Side-chain replacements in a minibinder for a replication factor C C-terminal domain-containing protein

The starting design is a helical minibinder of 84 residues, set against a replication factor C C-terminal domain-containing protein.

Target sequence: MQHDQFVTLVKSACEANTLPEALDILKNCEHEDVAEAAQSLTGQFKLAEIEGEQRIYHVSMQENDEGLEEEYVEWIMNVGDDVIKFVAWFFFDMFDMKQKDVYQAAGRTYQQPKRQ

Starting design: HRRIELFKNPEIVNIFFQVSFKMIREGNEDKEVFIEEFKKLLEKRGLPPLSEEDYEFLYESMLRFRDFIKYDQPKIYEYNLSRR

The predicted pose of the binder on its target:
């Protein structure tokens, strides 16, 4: 994918107001590798608003000690008012892209996390 | 490539997050523990084993995800530590 195509895609995805919208943009984009990666995430991620925060959870079914399936819900992300954190994580995790480059493509300010 | 091919499979994604969160909550970064737990869940679901290179790749992905939560999502990191 050429850089200008990447920038266009990232800006489009970040215009979404919700995770389902951002995922739909990625799933329906012209870049098959991106669309396939986004499609693999569909149905496992749930958005919830808790304590005024938009949160992304991963949902899985796990068998408990009694052999019964239980739904496990893992909190993986705060989205806030802007899906940039999700979009940056998606390209970082699925495509080995630097989060800084995704933020820059979206026209967002990236604050590199401090390490100790 | 390899990351995309592995993570296209929803069963692999499910197991990855199950094991990763368990290890994050336990404060465990032992590679052999990660791989053994992953193999156990694959077998339980009737799925074929992965190559040793794939297990090592998935372990490195867990470390990257843990670091992402620890440094970019610290509220989530602290929440997971407090659960167990």
């Amino acid at each position: 994918m050429q850089h200008d195509q990447f920038v266009t895609l990232v800006k489009s995805a970040c215009e979404a107001n919700t995770l389902p919208e951002a995922l739909d943009i990625l799933k329906n984009c012209e870049h098959e590798d991106v669309a396939e990666a986004a499609q693999s995430l569909t149905g496992q991620f749930k958005l919830a608003e808790i304590e005024g925060e938009q949160r992304i959870y991963h949902v899985s079914m796990q068998e408990n000690d009694e052999g019964l399936e239980e739904e496990y819900v893992e909190w993986i992300m705060n989205v806030g008012d802007d899906v940039i954190k999700f979009v940056a994580w998606f390209f970082f995790d699925m495509f080995d892209m630097k989060q800084k480059d995704v933020y820059q493509a979206a026209g967002r300010t990236y604050q590199q996390p401090k390490r100790q | 490539h390899r990351r995309i091919e592995l993570f296209k499979n929803p069963e692999i994604v499910n197991i990855f997050f199950q094991v990763s969160f368990k290890m994050i909550r336990e404060g465990n970064e032992d590679k052999e523990v990660f791989i053994e737990e992953f193999k156990k869940l694959l077998e339980k679901r009737g799925l074929p084993p992965l190559s040793e290179e794939d297990y090592e790749f998935l372990y490195e992905s867990m470390l990257r995800f843990r670091d992402f939560i620890k440094y970019d999502q610290p509220k989530i990191y602290e929440y997971n530590l407090s659960r167990r």

The binder's first helix lies against acidic target helices, while its second and fifth reach the target's strands. Its fourth meets target Trp89 and Phe92. All structures and binding outcomes here are computational estimates, and none has been measured. Each trial alters the template, meaning the best binder so far.

1. Problem: Binder Lys75, in helix 5, forms a salt bridge with target Glu53 and touches Trp75. What is the likely effect of changing lysine 75 to tyrosine? Solution: Likely no real change, so the template stays. Tyrosine keeps the tryptophan contact without the bridge, suggesting that this charge pair adds little.

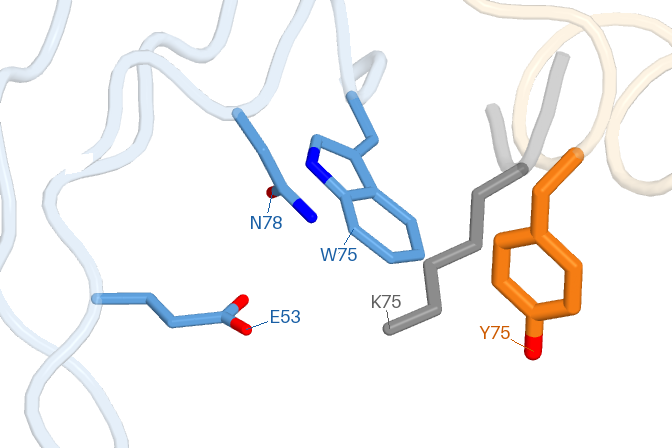
Lysine 75 to tyrosine near target Glu53 and Trp75, with the old side chain gray, the new one orange and target residues blue. Dashes in these pictures mark polar contacts in a single prediction; some don't hold up in repeat predictions, and the text doesn't count them.

2. Problem: Binder Ile76, in helix 5, rests on target strand residues Trp75, Ile76 and Met77. What does isoleucine 76 to glutamine mean for engagement? Solution: Probably no change, and the template stands. Glutamine still reaches target Trp75 and Met77, which may be enough to match isoleucine.

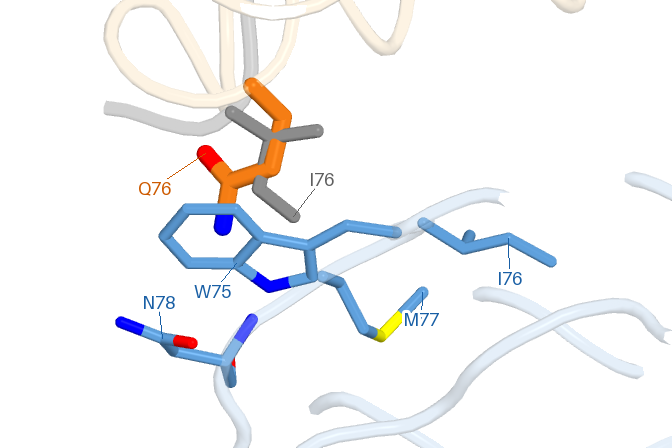
Isoleucine 76 to glutamine, with target Trp75, Ile76 and Met77.

3. Problem: Binder Gln18, in helix 2, touches target Gln62. Does glutamine 18 to phenylalanine help or harm binding? Solution: It is predicted to help, and joins the template. The ring keeps that contact and adds target Tyr72, plausibly a good aromatic partner.

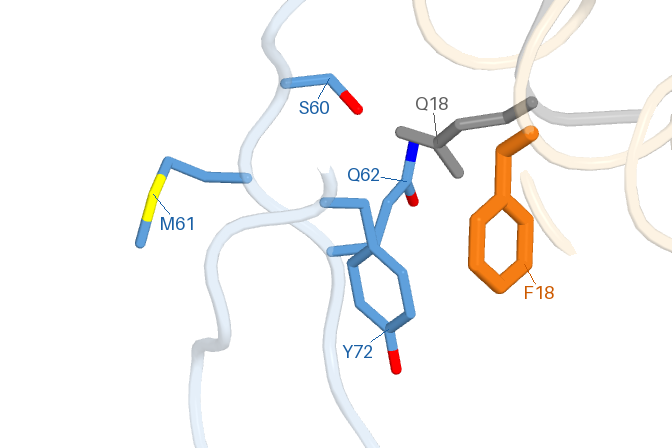
Glutamine 18 to phenylalanine, with target Gln62 and Tyr72.

4. Problem: Binder Phe18 meets target Gln62 and Tyr72, and binder Ile76 spans target Trp75 to Met77. Is phenylalanine 18 to histidine with isoleucine 76 to valine a gain, a loss or neutral? Solution: A predicted gain, and both are carried forward. Histidine keeps the same partners, while valine trades target Ile76 for Asn78. Smaller side chains may fit more easily, but neither can be credited alone.

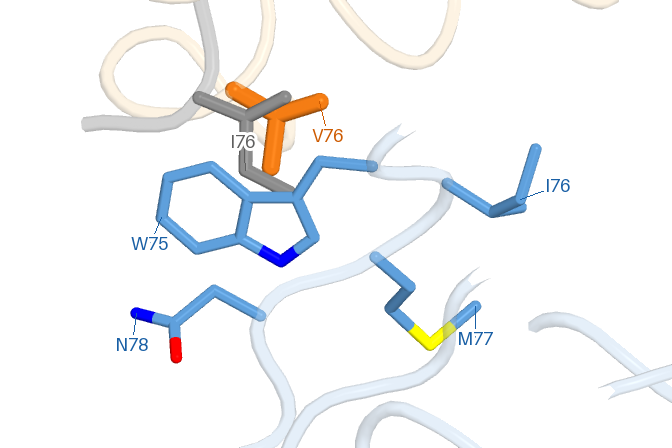
Isoleucine 76 to valine, with target Trp75 through Asn78.

5. Problem: Binder Tyr71, in helix 4, touches target Pro113 and Arg115, and binder Val76 touches target Trp75, Met77 and Asn78. What is the likely effect of tyrosine 71 to phenylalanine with valine 76 to isoleucine? Solution: Likely a loss, so neither is kept. Phenylalanine loses the proline, and isoleucine resumes its earlier contacts. The missing hydroxyl or the added bulk could be responsible.

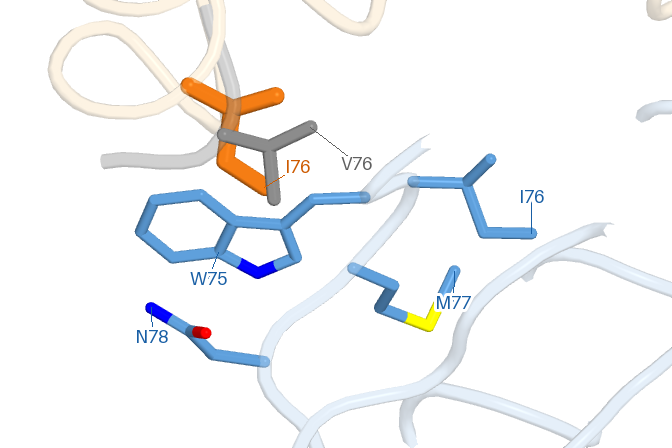
Valine 76 to isoleucine, with target Trp75 through Asn78.

6. Problem: Binder Phe7, in helix 1, hydrogen-bonds through its backbone to target Gln44. How does phenylalanine 7 to methionine affect engagement? Solution: Probably no change, and the template stays. Methionine adds contact with target Met94 and keeps the backbone bond, which apparently needs no ring.

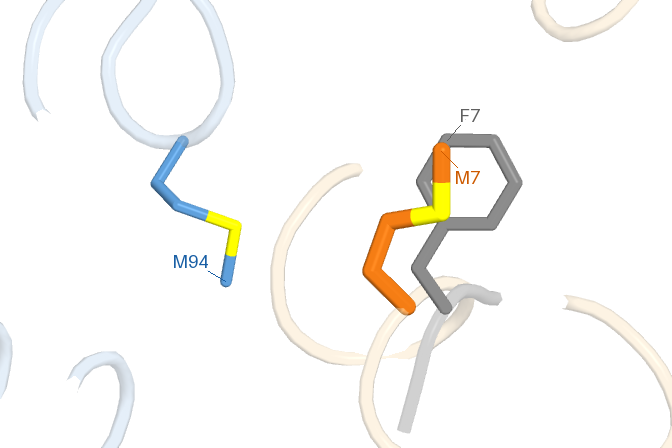
Phenylalanine 7 to methionine, with target Met94.

7. Problem: Binder Asn14, in helix 2, hydrogen-bonds to target His58 and, through its backbone, Gln62, and also touches Ser60. Binder Tyr71 meets target Pro113 and Arg115. Does asparagine 14 to tyrosine with tyrosine 71 to glutamine help or harm? Solution: The pair greatly harms predicted binding and is dropped. The binder cannot be placed reliably, so its new contacts are unknown. A bulky ring may disrupt the polar site at 14, though position 71 could also matter.

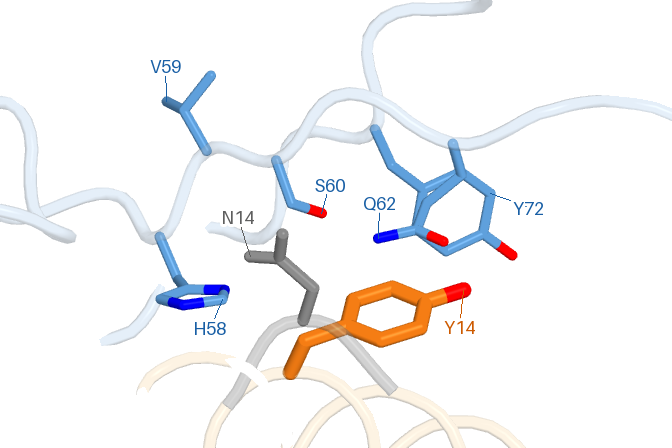
Asparagine 14 to tyrosine, with target His58, Ser60 and Gln62.

8. Problem: Binder Lys8, in helix 1, forms a salt bridge with target Glu36. Is lysine 8 to alanine a gain, a loss or neutral? Solution: A predicted loss, so lysine stays. Alanine touches the glutamate but cannot pair with its charge, the likely cost.

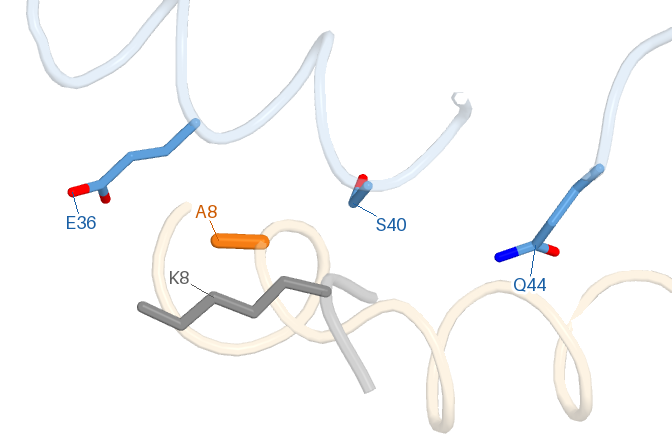
Lysine 8 to alanine, with target Glu36, Ser40 and Gln44.

9. Problem: Binder Arg25, in helix 2, makes a salt bridge to target Glu74. What is the likely effect of arginine 25 to asparagine? Solution: Likely a loss, so arginine remains. Asparagine hydrogen-bonds to the same glutamate, but a neutral amide seems a poor substitute for a positive charge.

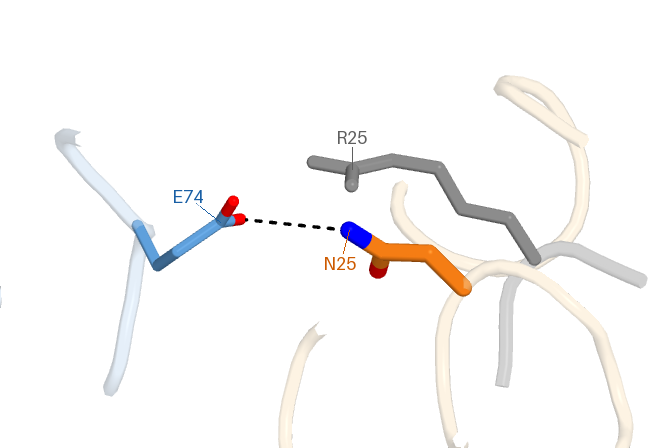
Arginine 25 to asparagine, with target Glu74.

10. Problem: Binder Gln73, in the loop before helix 5, touches target Met77 and Asn78 and bonds to the latter's backbone. Binder Val76 meets both, plus target Trp75. What does glutamine 73 to phenylalanine with valine 76 to aspartate do to engagement? Solution: It probably weakens it, and the template stands. The binder shifts, with phenylalanine against target Lys85 and Phe86, and aspartate bonding to Asn78 but leaving Trp75. A charge beside this largely nonpolar patch may be costly, though the two effects are not separated here.

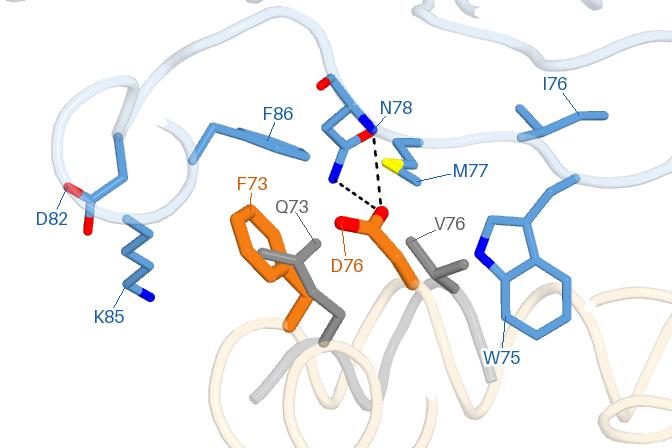
Valine 76 to aspartate and glutamine 73 to phenylalanine, with target Met77, Asn78, Lys85 and Phe86.

11. Problem: Binder Arg3, in helix 1, forms a salt bridge and a hydrogen bond with target Asp93. Binder Phe17, in helix 2, lies against target Phe45, His58 and Ile76. Does arginine 3 to tyrosine with phenylalanine 17 to isoleucine help or harm? Solution: Neither, by prediction, so the template stays. Tyrosine bonds to target Asp93 and touches Met94, while isoleucine trades target Phe45 for Glu74. The new contacts may offset those lost.

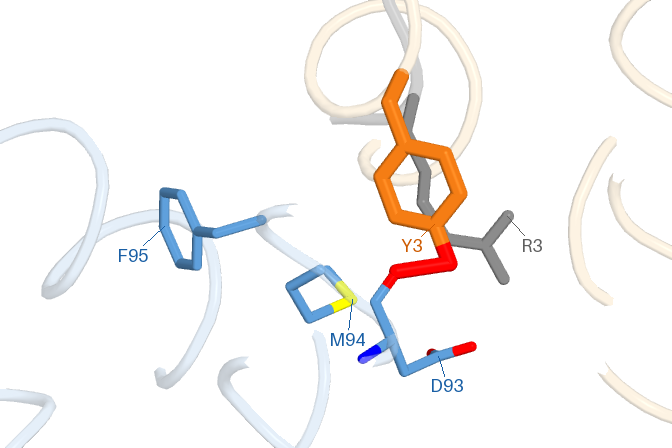
Arginine 3 to tyrosine, with target Asp93 and Met94.

12. Problem: Binder Asp72, in helix 4, touches target Pro113, and binder Val76 meets target Trp75, Met77 and Asn78. Is aspartate 72 to glutamate with valine 76 to alanine a gain, a loss or neutral? Solution: A computed loss, and neither is kept. Glutamate adds hydrogen bonds to target Gln99 and Tyr110, but alanine retains only Trp75. The lost packing may outweigh those bonds.

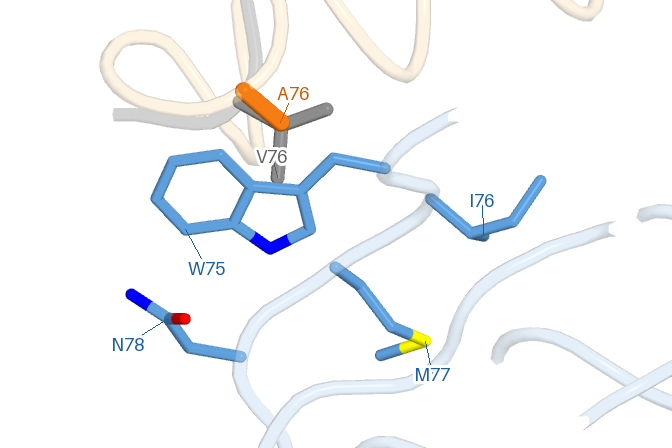
Valine 76 to alanine, with target Trp75 through Asn78.

13. Problem: Binder Gln73 lies against target Met77 and Asn78, bonding to the latter's backbone. What is the likely effect of glutamine 73 to phenylalanine alone? Solution: Likely a large gain, and this becomes the template. The ring sits against target Met77, Asp81 and Lys85, where nonpolar contact with the methionine and the lysine's carbon chain may more than repay the lost bond. This points to the aspartate as the liability in trial 10.

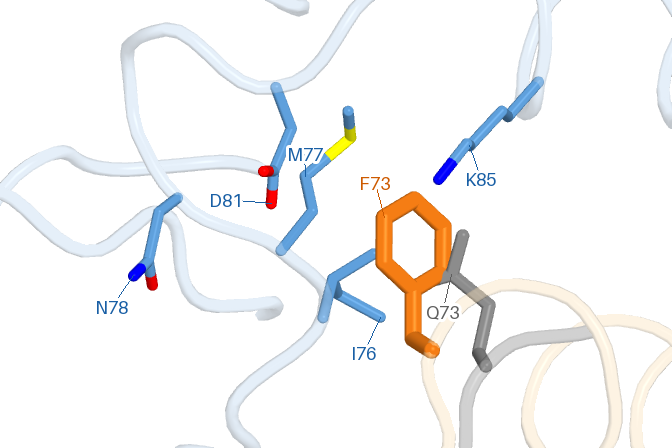
Glutamine 73 to phenylalanine, with target Met77, Asp81 and Lys85.

14. Problem: Binder Val76 now rests on target Trp75 and Ile76. How does valine 76 to alanine affect engagement? Solution: It is probably weaker, so valine stays. Alanine touches only the tryptophan and seems too short to cover the patch.

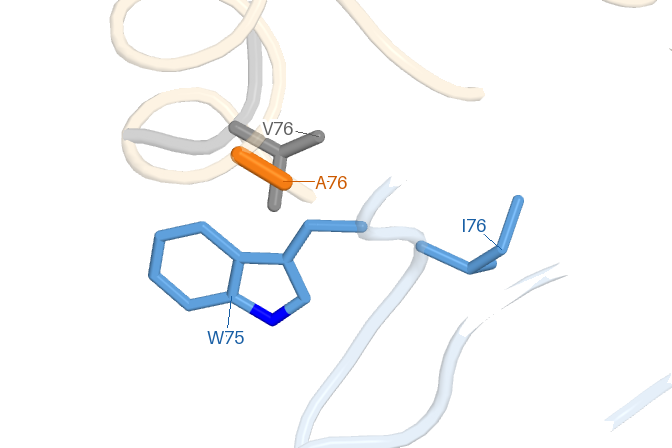
Valine 76 to alanine, with target Trp75 and Ile76.

15. Problem: With binder Val76 on target Trp75 and Ile76, does valine 76 to leucine help or harm? Solution: It is predicted to harm binding greatly and is dropped. Leucine has the same partners, so those contacts do not explain the result. Its greater length or different branching may fit poorly.

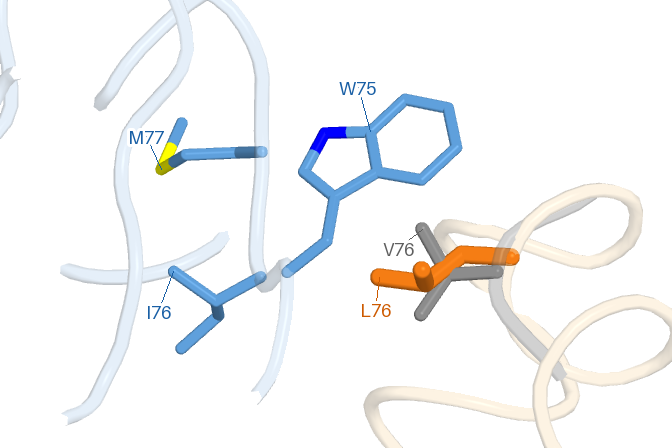
Valine 76 to leucine, with target Trp75, Ile76 and Met77.

16. Problem: Binder Asn9, in a loop, only grazes target Ser40, while binder Val76 meets target Trp75 and Ile76. Is asparagine 9 to serine with valine 76 to asparagine a gain, a loss or neutral? Solution: A predicted loss, leaving the template unchanged. Serine remains at the fringe, while the new asparagine touches target Trp75 and bonds to the backbone of Ile76. Losing valine's nonpolar fit is the likelier cause, though it is not isolated.

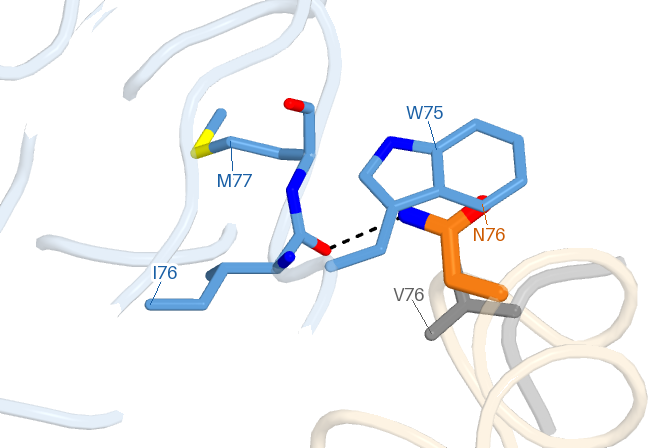
Valine 76 to asparagine, with target Trp75, Ile76 and Met77.

17. Problem: Binder Lys8 now forms salt bridges with target Asp33 and Glu36. What is the likely effect of lysine 8 to glutamine? Solution: Likely a large loss, so lysine stays. Glutamine offers only a hydrogen bond to the backbone of target Glu36. As with alanine, the missing positive charge is the probable reason.

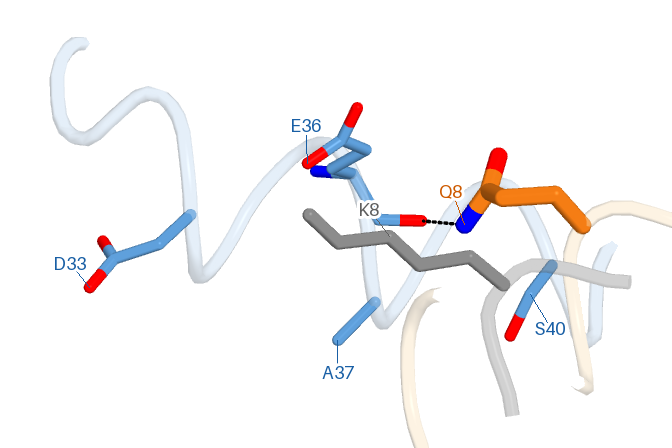
Lysine 8 to glutamine, with target Asp33 and Glu36.

18. Problem: Binder Pro10, at the start of helix 2, touches target Ser40 and bonds through its backbone to Gln44. What does proline 10 to lysine mean for engagement? Solution: Probably weaker engagement, so proline stays. Lysine gives up both contacts for a bond to the backbone of target Thr42. Proline's rigidity may help position the helix.

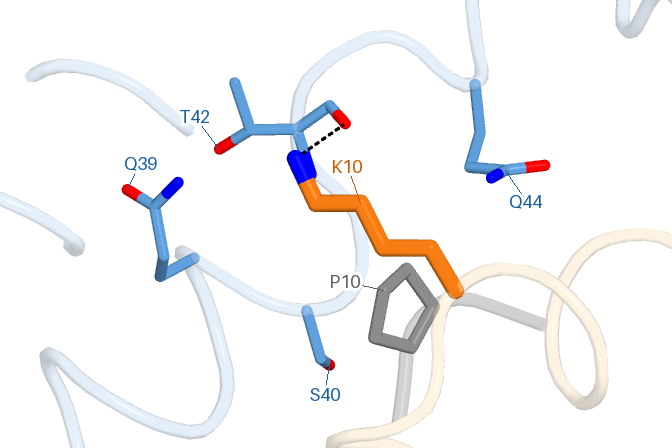
Proline 10 to lysine, with target Ser40, Thr42 and Gln44.

The best design overall carries glutamine 18 to histidine, glutamine 73 to phenylalanine and isoleucine 76 to valine. Its interface is modelled with confidence, and its predicted binding is far better than the starting design's.

Final design: HRRIELFKNPEIVNIFFHVSFKMIREGNEDKEVFIEEFKKLLEKRGLPPLSEEDYEFLYESMLRFRDFIKYDFPKVYEYNLSRR

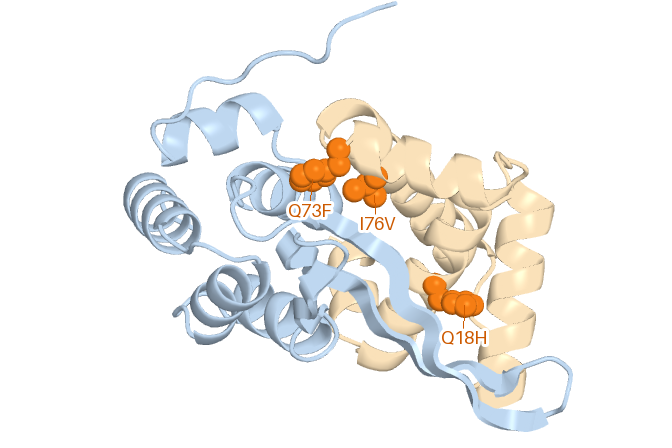
The final complex, with the target pale blue, the binder pale orange and the side chains that differ from the start as orange spheres.

The predictions favor a binder that answers this target's acidic residues with positive charge: Lys8 for target Asp33 and Glu36, and Arg25 for target Glu74. They favor phenylalanine at binder position 73, against target Met77 and Lys85, and a ring at 18, beside target Tyr72. At 76 they favor compact, nonpolar valine, with alanine worse and leucine far worse. Binder Pro10 is worth keeping, and probably Asn14, though it is changed only in a pair. Binder positions 7 and 75 tolerate the replacements tried, as do 3 and 17 together. The predictions argue against neutralizing 8 or 25 and, less certainly, against a bulky ring at 14 or aspartate or asparagine at 76.